How does a small helical protein hold on to a surface made largely of greasy side chains and stretches of loop? Nonpolar groups need a partner of matching shape, while backbone amides and carbonyls give up water at a price unless something else hydrogen-bonds to them. That was the problem posed by this site on a cupin type-2 domain-containing protein from Hoyosella, and the starting design was a minibinder of 90 residues.

The target sequence: MNSHYSAPGDGIALDTFDGIHVVKASAATTGGAYELFEVDVRPGPLVPLHTSPWGATAYVLEGTITFVSETVQHTLTRGASITITPGTPYTWNAAAPGARILAFTTGDGAGSFFADIARLPRDRTMDETMSVMAEIAHRHGVSVGTSPQSAIG

The starting binder: SKFTFDEMDEIIAEFLREVLGFKDVSEEKIATAVGLIHIFLFYLGFVSREEAFELMRLMGKFYSDEVREIVEKFDEEAYEKFLKYVEEKQ

Modelled complex:
């Protein structure tokens, strides 16, 4: 078998609080080279500022995404894309009623991170949830709260 | 606190209206400010309190003047009042 077909809507759905990541191409399918997700992004404020050890490109299928990296802000609508390199601090949000995007990530790390977040119970206290999220972030090399102005001056 | 992540949104909104006096602010702007303060509480699991305030104010710059004013009013004194407010609700 030299190809892998994924029908519309097919794939494991990973609810990561900020949206639902449907796996369209897994690391297992691509030999660890990349992953592809279709994401239904919930509307809300800018997500926590963070870095990831993988590169990513988001391509907007529907709706409006505000993307912020360092001091640069972009408004992305249908057909627009944004690419970040590993370790670049960024944040984003979707305007009401939400957005739909394709997310492409390099390597094999993003899907396992999303899967760990998706398994979090939703009926735990805030303190318990924050503690587990911090552990998950650490395990996957994701930094939260990195300042965009952190250059040594 | 014994409150879930989702329950905290309602508590923050009530605190902004009843304790900090933001009763004449639109529902949309209150919800946005609540989201920013919720994320501030999340940052406290990763960075120092001082850094969490700096991050919240930085993110507030991407919103309307009214939202930014609410976020700026949520300073260290307001946060200490908030902690007592939450404790009283448990």
């Amino acid at each position: 078998m030299n190809s892998h077909y994924s029908a519309p809507g097919d794939g494991i759905a990973l609810d990561t609080f900020d949206g639902i990541h449907v796996v369209k191409a897994s690391a297992a399918t691509t030999g660890g080279a990349y992953e592809l997700f279709e994401v239904d992004v919930r509307p809300g404020p800018l997500v926590p500022l963070h870095t990831s050890p993988w590169g990513a490109t988001a391509y907007v299928l529907e709706g409006t995404i505000t993307f912020v990296s360092e001091t640069v802000q972009h408004t992305l609508t249908r057909g627009a894309s944004i690419t970040i390199t590993p370790g670049t601090p960024y944040t984003w949000n979707a305007a009401a009623p939400g957005a739909r995007i394709l997310a492409f990530t390099t390597g094999d790390g993003a899907g396992s991170f999303f899967a760990d977040i998706a398994r979090l119970p939703r009926d735990r206290t805030m303190d318990e949830t924050m503690s587990v999220m911090a552990e998950i972030a650490h395990r996957h090399g994701v930094s939260v709260g990195t300042s965009p102005q952190s250059a040594i001056g | 606190s014994k409150f879930t992540f989702d329950e905290m949104d309602e508590i923050i909104a009530e605190f902004l209206r009843e304790v900090l006096g933001f009763k004449d602010v639109s529902e949309e702007k209150i919800a946005t400010a609540v989201g920013l303060i919720h994320i501030f509480l999340f940052y406290l699991g990763f960075v120092s309190r001082e850094e969490a305030f700096e991050l919240m104010r930085l993110m507030g710059k991407f919103y309307s003047d009214e939202v930014r004013e609410i976020v700026e009013k949520f300073d260290e004194e307001a946060y200490e009042k908030f902690l007592k407010y939450v404790e009283e609700k448990q």

Nothing here was measured: the structures were predicted, and each effect came from comparing the computed interfaces.

At the outset, the binder's N-terminus and first helix lay against target Met126 and its neighbours. Its second helix spanned the target's methionine-rich helix and the loops bearing Pro48 and Val144, and its third reached Leu46 and the nearby strands. A script made replacements in rounds, always on the incumbent, the best design so far.

We began with p.Phe46Gly: a far worse binder, by prediction. Binder Phe46, in the second helix, had rested on target Ala134 and Val144, and with glycine there the binder could not be placed reliably. Glycine offers no side chain and loosens helices, and either could have been responsible.

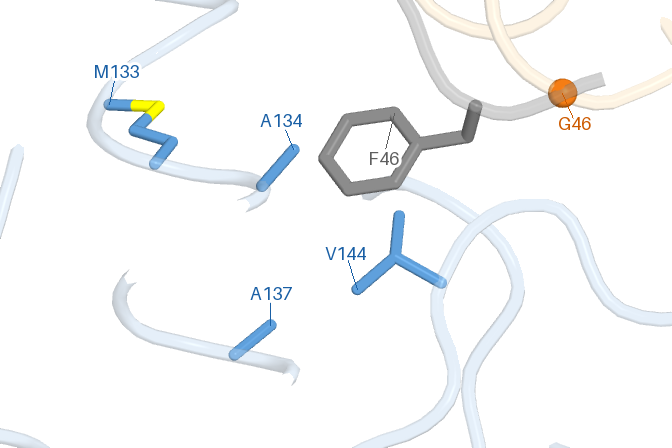
Binder p.Phe46Gly near target Met133, Ala134, Ala137 and Val144, with the old side chain in gray, the new in orange and target residues in blue. Here and below, any dashes link polar atoms that lie close in one sampled model; the description keeps to bonds found in a majority of the models.

The second round tried p.Phe5Tyr/p.Phe42Trp, and modelled binding dropped steeply. Binder Phe5 had touched target Met126 and Thr129, while Phe42 had nestled among target Pro48, Met130, Met133 and Val144. The variant had no trustworthy bound arrangement. An added hydroxyl or a larger ring might have disturbed these mostly nonpolar contacts, but neither could be blamed individually.

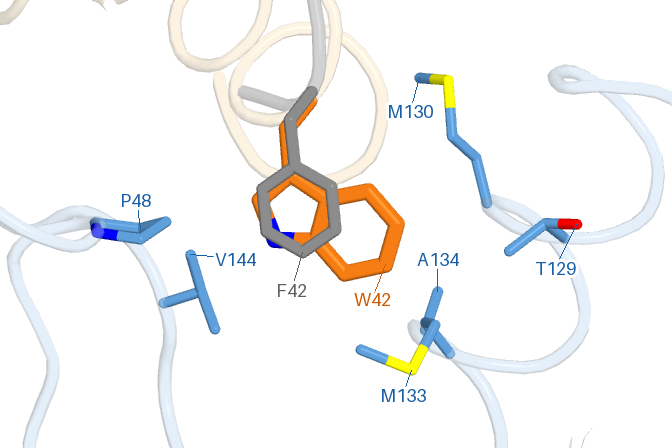
Binder p.Phe42Trp among target Pro48, Met130, Met133 and Val144.

The binder with p.Leu58Phe was predicted to outbind the incumbent, and took its place. In the third helix, leucine had met target Pro148, whereas phenylalanine met Ala151. Binder Met59 also lost touch with target Thr91. The longer side chain may have suited this edge of the site, though the exchange of contacts did not clearly explain the gain.

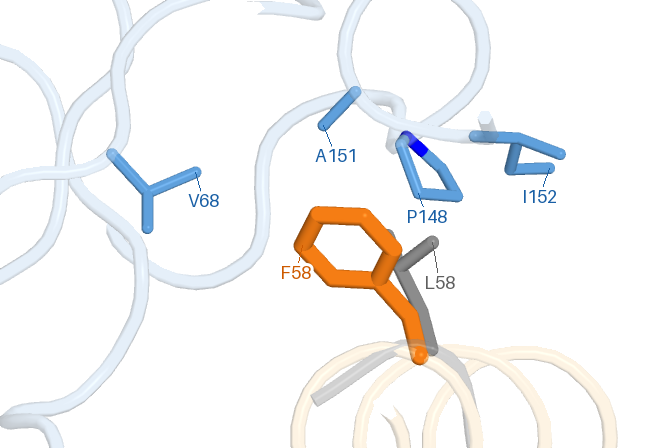
Binder p.Leu58Phe near target Val68, Pro148, Ala151 and Ile152.

Swapping in p.His38Phe left a stronger binder in the model, and this too was carried forward. Histidine in the second helix had only grazed target Met126 and Met130, while phenylalanine settled against Met126. Methionine pairs well with aromatic faces, and a nonpolar ring probably cost less to bury there than an imidazole.

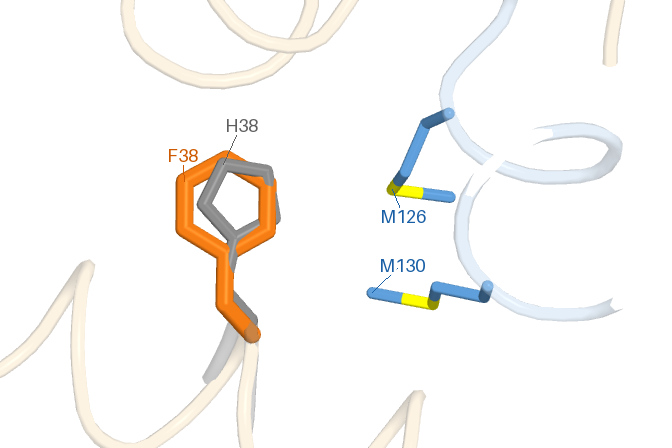
Binder p.His38Phe beside target Met126 and Met130.

The p.Phe42Ile replacement compromised predicted affinity and was dropped. Isoleucine kept target Pro48 and Met130 but no longer reached Met133 or Val144. Binder Leu41 also lost target Met130, and a new contact between binder Phe5 and target Phe17 did not compensate. Apparently it took the breadth of the ring to span this hollow.

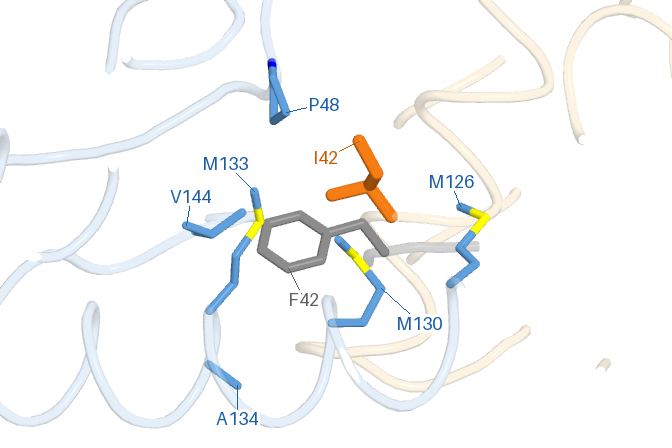
Binder p.Phe42Ile among target Pro48, Met130, Met133 and Val144.

The p.Phe62Gly variant, modelled with the target, seemed a far weaker binder. Phe62, late in the binder's third helix, had covered target Leu46, Val68 and Gln73. Without it, no dependable complex emerged. The ring plausibly anchored this end of the interface, although glycine may also have weakened the helix.

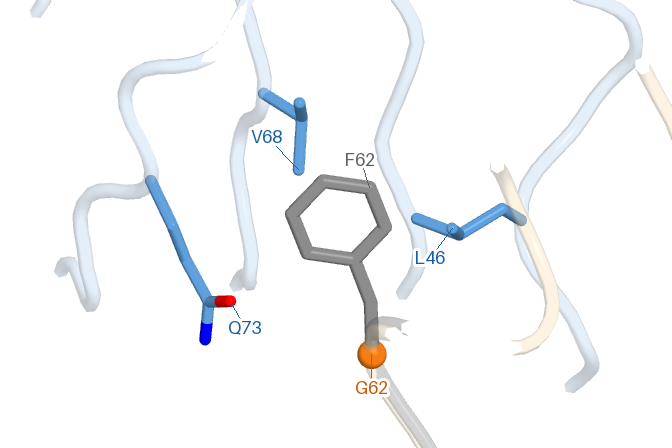
Binder p.Phe62Gly, laid onto the earlier design's pose, facing target Leu46, Val68 and Gln73.

Next came p.Phe46Met: a worse binder, as computed. Methionine met target Ala134 and Val144 just as phenylalanine had, though binder Ile39 slipped off target Val47. The local contacts did not explain the loss, but ordering a flexible chain may have carried a cost. The incumbent stayed.

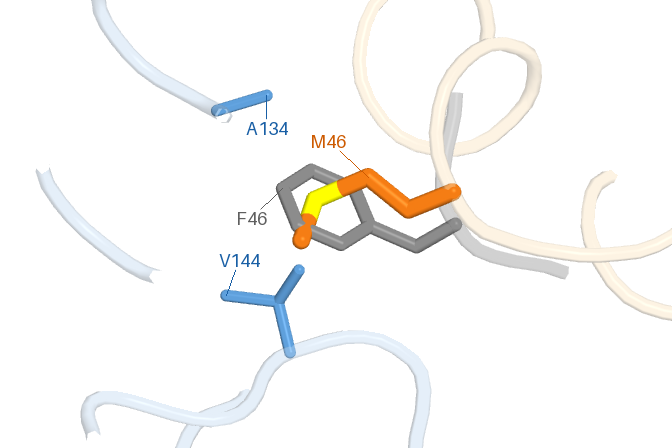
Binder p.Phe46Met against target Ala134 and Val144.

Round eight tried p.Tyr43Leu, and binding fell, according to the model. This second-helix tyrosine had lain against target Pro48, Val144 and Gly145 and hydrogen-bonded to the backbone of Leu49. Leucine merely brushed Val144 and Gly145, although binder Met59 picked up target Pro48. Tyrosine had evidently answered both demands of the site, with a ring for the nonpolar surface and a hydroxyl for the backbone.

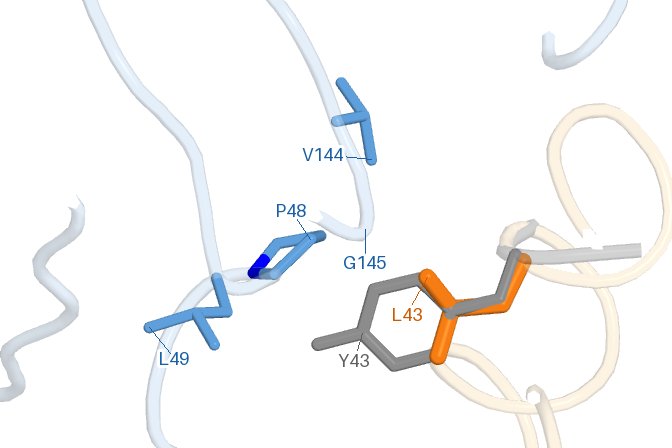
Binder p.Tyr43Leu near target Pro48, Leu49, Val144 and Gly145.

The binder with p.Ile39Lys underperformed the incumbent in the prediction. Lysine preserved the contacts that this second-helix isoleucine had made with target Val47 and Pro48, and even added a hydrogen bond to the backbone of Leu46. Presumably that bond did not repay stripping water from a charged group in nonpolar surroundings.

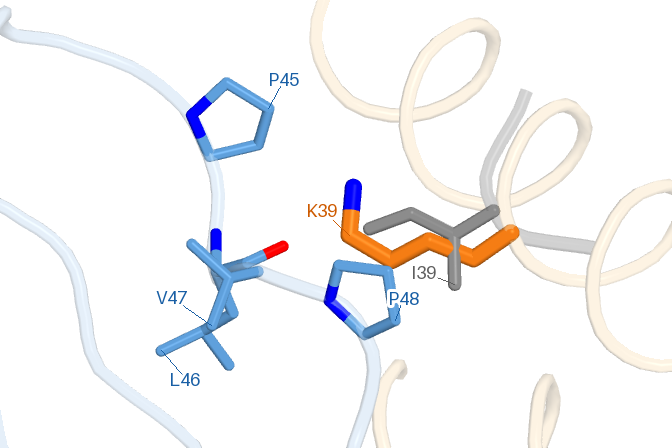
Binder p.Ile39Lys along target Pro45, Leu46, Val47 and Pro48.

Putting in p.Leu55Val left the binder much weaker in the model. From the third helix, leucine had reached target Gly145, while valine made only glancing contact with Leu49 and Gly145. Glycine has no side chain to meet a partner halfway, so the shorter residue probably left a gap. Valine's poorer fit to helices may have added to the damage.

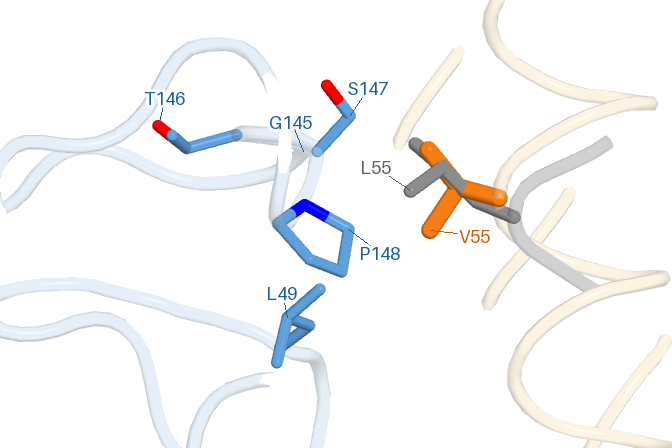
Binder p.Leu55Val near target Leu49, Gly145 and Pro148.

The p.Ala13Ser/p.Met59Gln pair boosted predicted affinity, and both joined the incumbent. Position 13, in the binder's first helix, made no lasting target contact before or after. At position 59, glutamine kept methionine's contact with target Leu46 and added hydrogen bonds to the backbone of Leu46 and Val47. Binder Ile39 also gained target Pro45. A neutral amide suits exposed backbone, but with the replacements arriving together, neither could claim the credit.

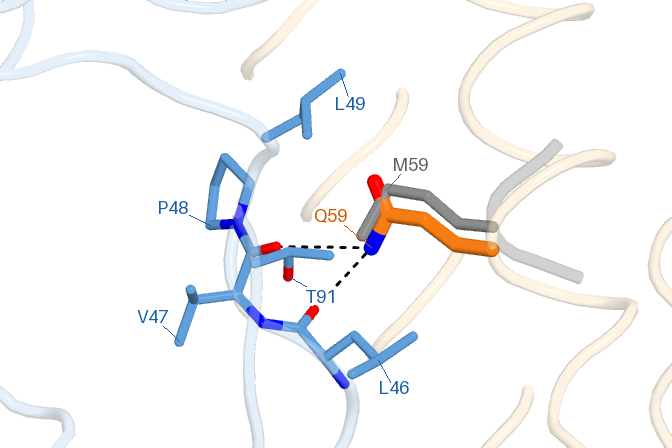
Binder p.Met59Gln beside target Leu46, Val47, Pro48 and Thr91.

In its modelled complex, the p.Phe46Leu variant seemed no different as a binder, so it was not kept. By now binder Phe46 touched target Ala137 and His138 as well as Ala134 and Val144. Leucine held only Ala134 and Val144, while binder Phe42 gained target Ala134. The ring's extra reach apparently added little.

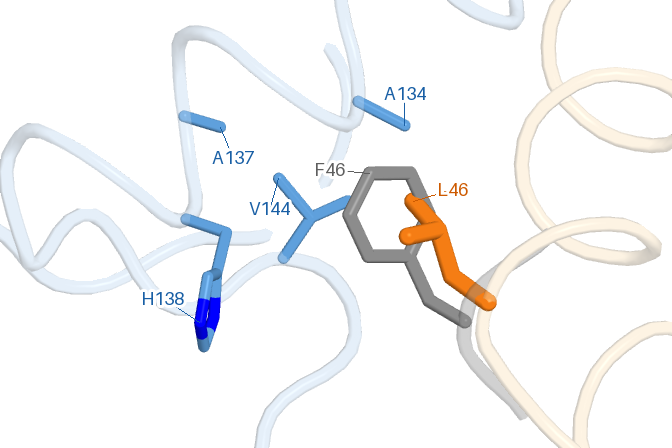
Binder p.Phe46Leu near target Ala134, Ala137, His138 and Val144.

Then p.Phe58Arg: no appreciable change in predicted binding. Binder Phe58 had by this stage shifted onto target Val68, and arginine just skimmed Pro148 and Gln149. Such different residues performing alike suggested a tolerant rim position, where phenylalanine's earlier advantage over leucine need not have been aromatic. Phenylalanine remained.

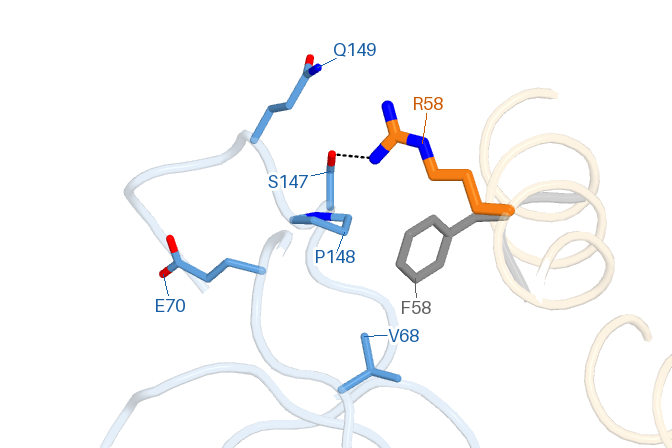
Binder p.Phe58Arg near target Val68, Glu70, Pro148 and Gln149.

Round fourteen tried p.Gln59Ala, and computed binding held about steady. Alanine gave up the hydrogen bonds to the backbone of target Leu46 and Val47, and scarcely reached Leu46 at all. Those bonds, however attractive they looked, were apparently dispensable, perhaps because water could serve the backbone about as well. The incumbent kept its glutamine.

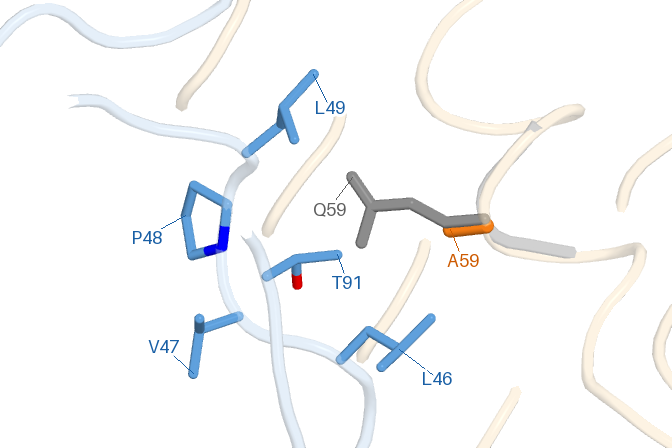
Binder p.Gln59Ala beside target Leu46, Val47 and Pro48.

The binder with p.Gln59Leu was predicted to fall far short of the incumbent. Leucine contacted target Leu46 and Thr91 without glutamine's hydrogen bonds, and binder Ile39 lost target Pro45. Since alanine had been tolerated, the missing bonds alone could not explain this. More likely, branched nonpolar bulk crowded the loop or screened its backbone from water while offering nothing in return.

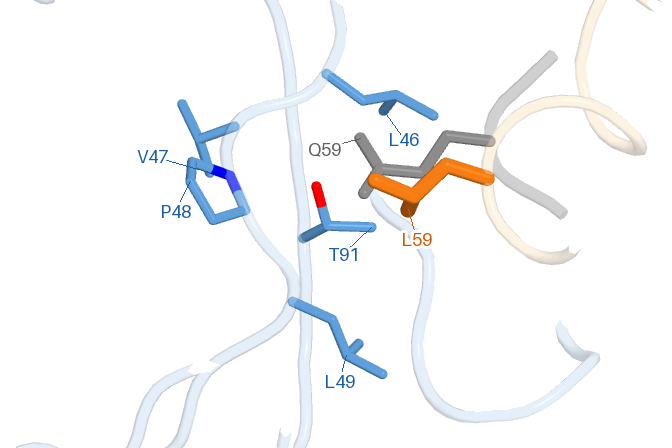
Binder p.Gln59Leu between target Leu46, Val47 and Thr91.

Swapping in p.Phe46Val gave a stronger predicted binder, which became the incumbent. Valine kept target Val144 and let go of Ala134, Ala137 and His138. Elsewhere, binder Phe38 gained target Met130 and binder Phe42 gained Ala134, while binder Tyr43 lost Gly145. A compact side chain may have let the second helix seat better. That reading fitted the series, in which glycine offered nothing, the long, flexible methionine fared poorly and leucine broke even, although the background had changed along the way.

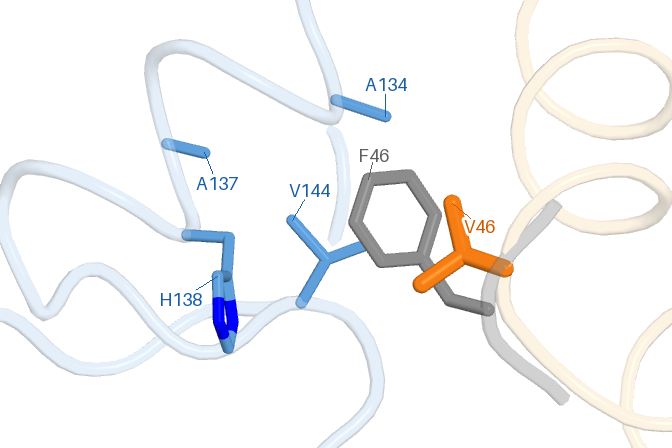
Binder p.Phe46Val near target Ala134, Ala137, His138 and Val144.

That variant was the best design overall. It carried p.Ala13Ser/p.His38Phe/p.Phe46Val/p.Leu58Phe/p.Met59Gln, had a confidently modelled interface, and was predicted to bind far better than the start.

The final binder: SKFTFDEMDEIISEFLREVLGFKDVSEEKIATAVGLIFIFLFYLGVVSREEAFELMRFQGKFYSDEVREIVEKFDEEAYEKFLKYVEEKQ

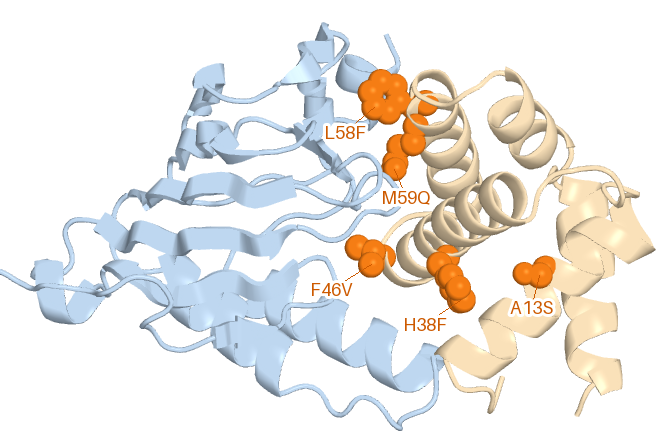
The whole final complex, with the target in pale blue, the binder in pale orange and the side chains that differ from the start as orange spheres.

So what did this target want? The predictions favored aromatic rings at the heart of the interface: binder Phe38 against target Met126 and Met130, Phe42 spanning Pro48, Met130, Met133 and Val144, and Phe62 over Leu46, Val68 and Gln73. They favored tyrosine at binder position 43, with its bond to the backbone of target Leu49, along with nonpolar isoleucine at 39, the reach of leucine at 55, and compact valine at 46 against target Val144.

Beside the target's Leu46 loop, binder position 59 accepted glutamine or alanine, and position 58 did about equally well with phenylalanine or arginine. The backbone hydrogen bonds from binder Ser1 and Phe3 to target Asp127 and Met126 were present at both start and finish, as was the bond from binder Tyr63 to the backbone of target Leu46, but these residues were never varied.

The predictions disfavored glycine at binder positions 46 and 62, methionine at 46, smaller aliphatic residues at 42, 43 and 55, lysine at 39, leucine at 59, and the combination of Tyr5 with Trp42. Across the site, they favored nonpolar side chains sized to their particular patch, with polar groups or a little room beside the target's exposed backbone.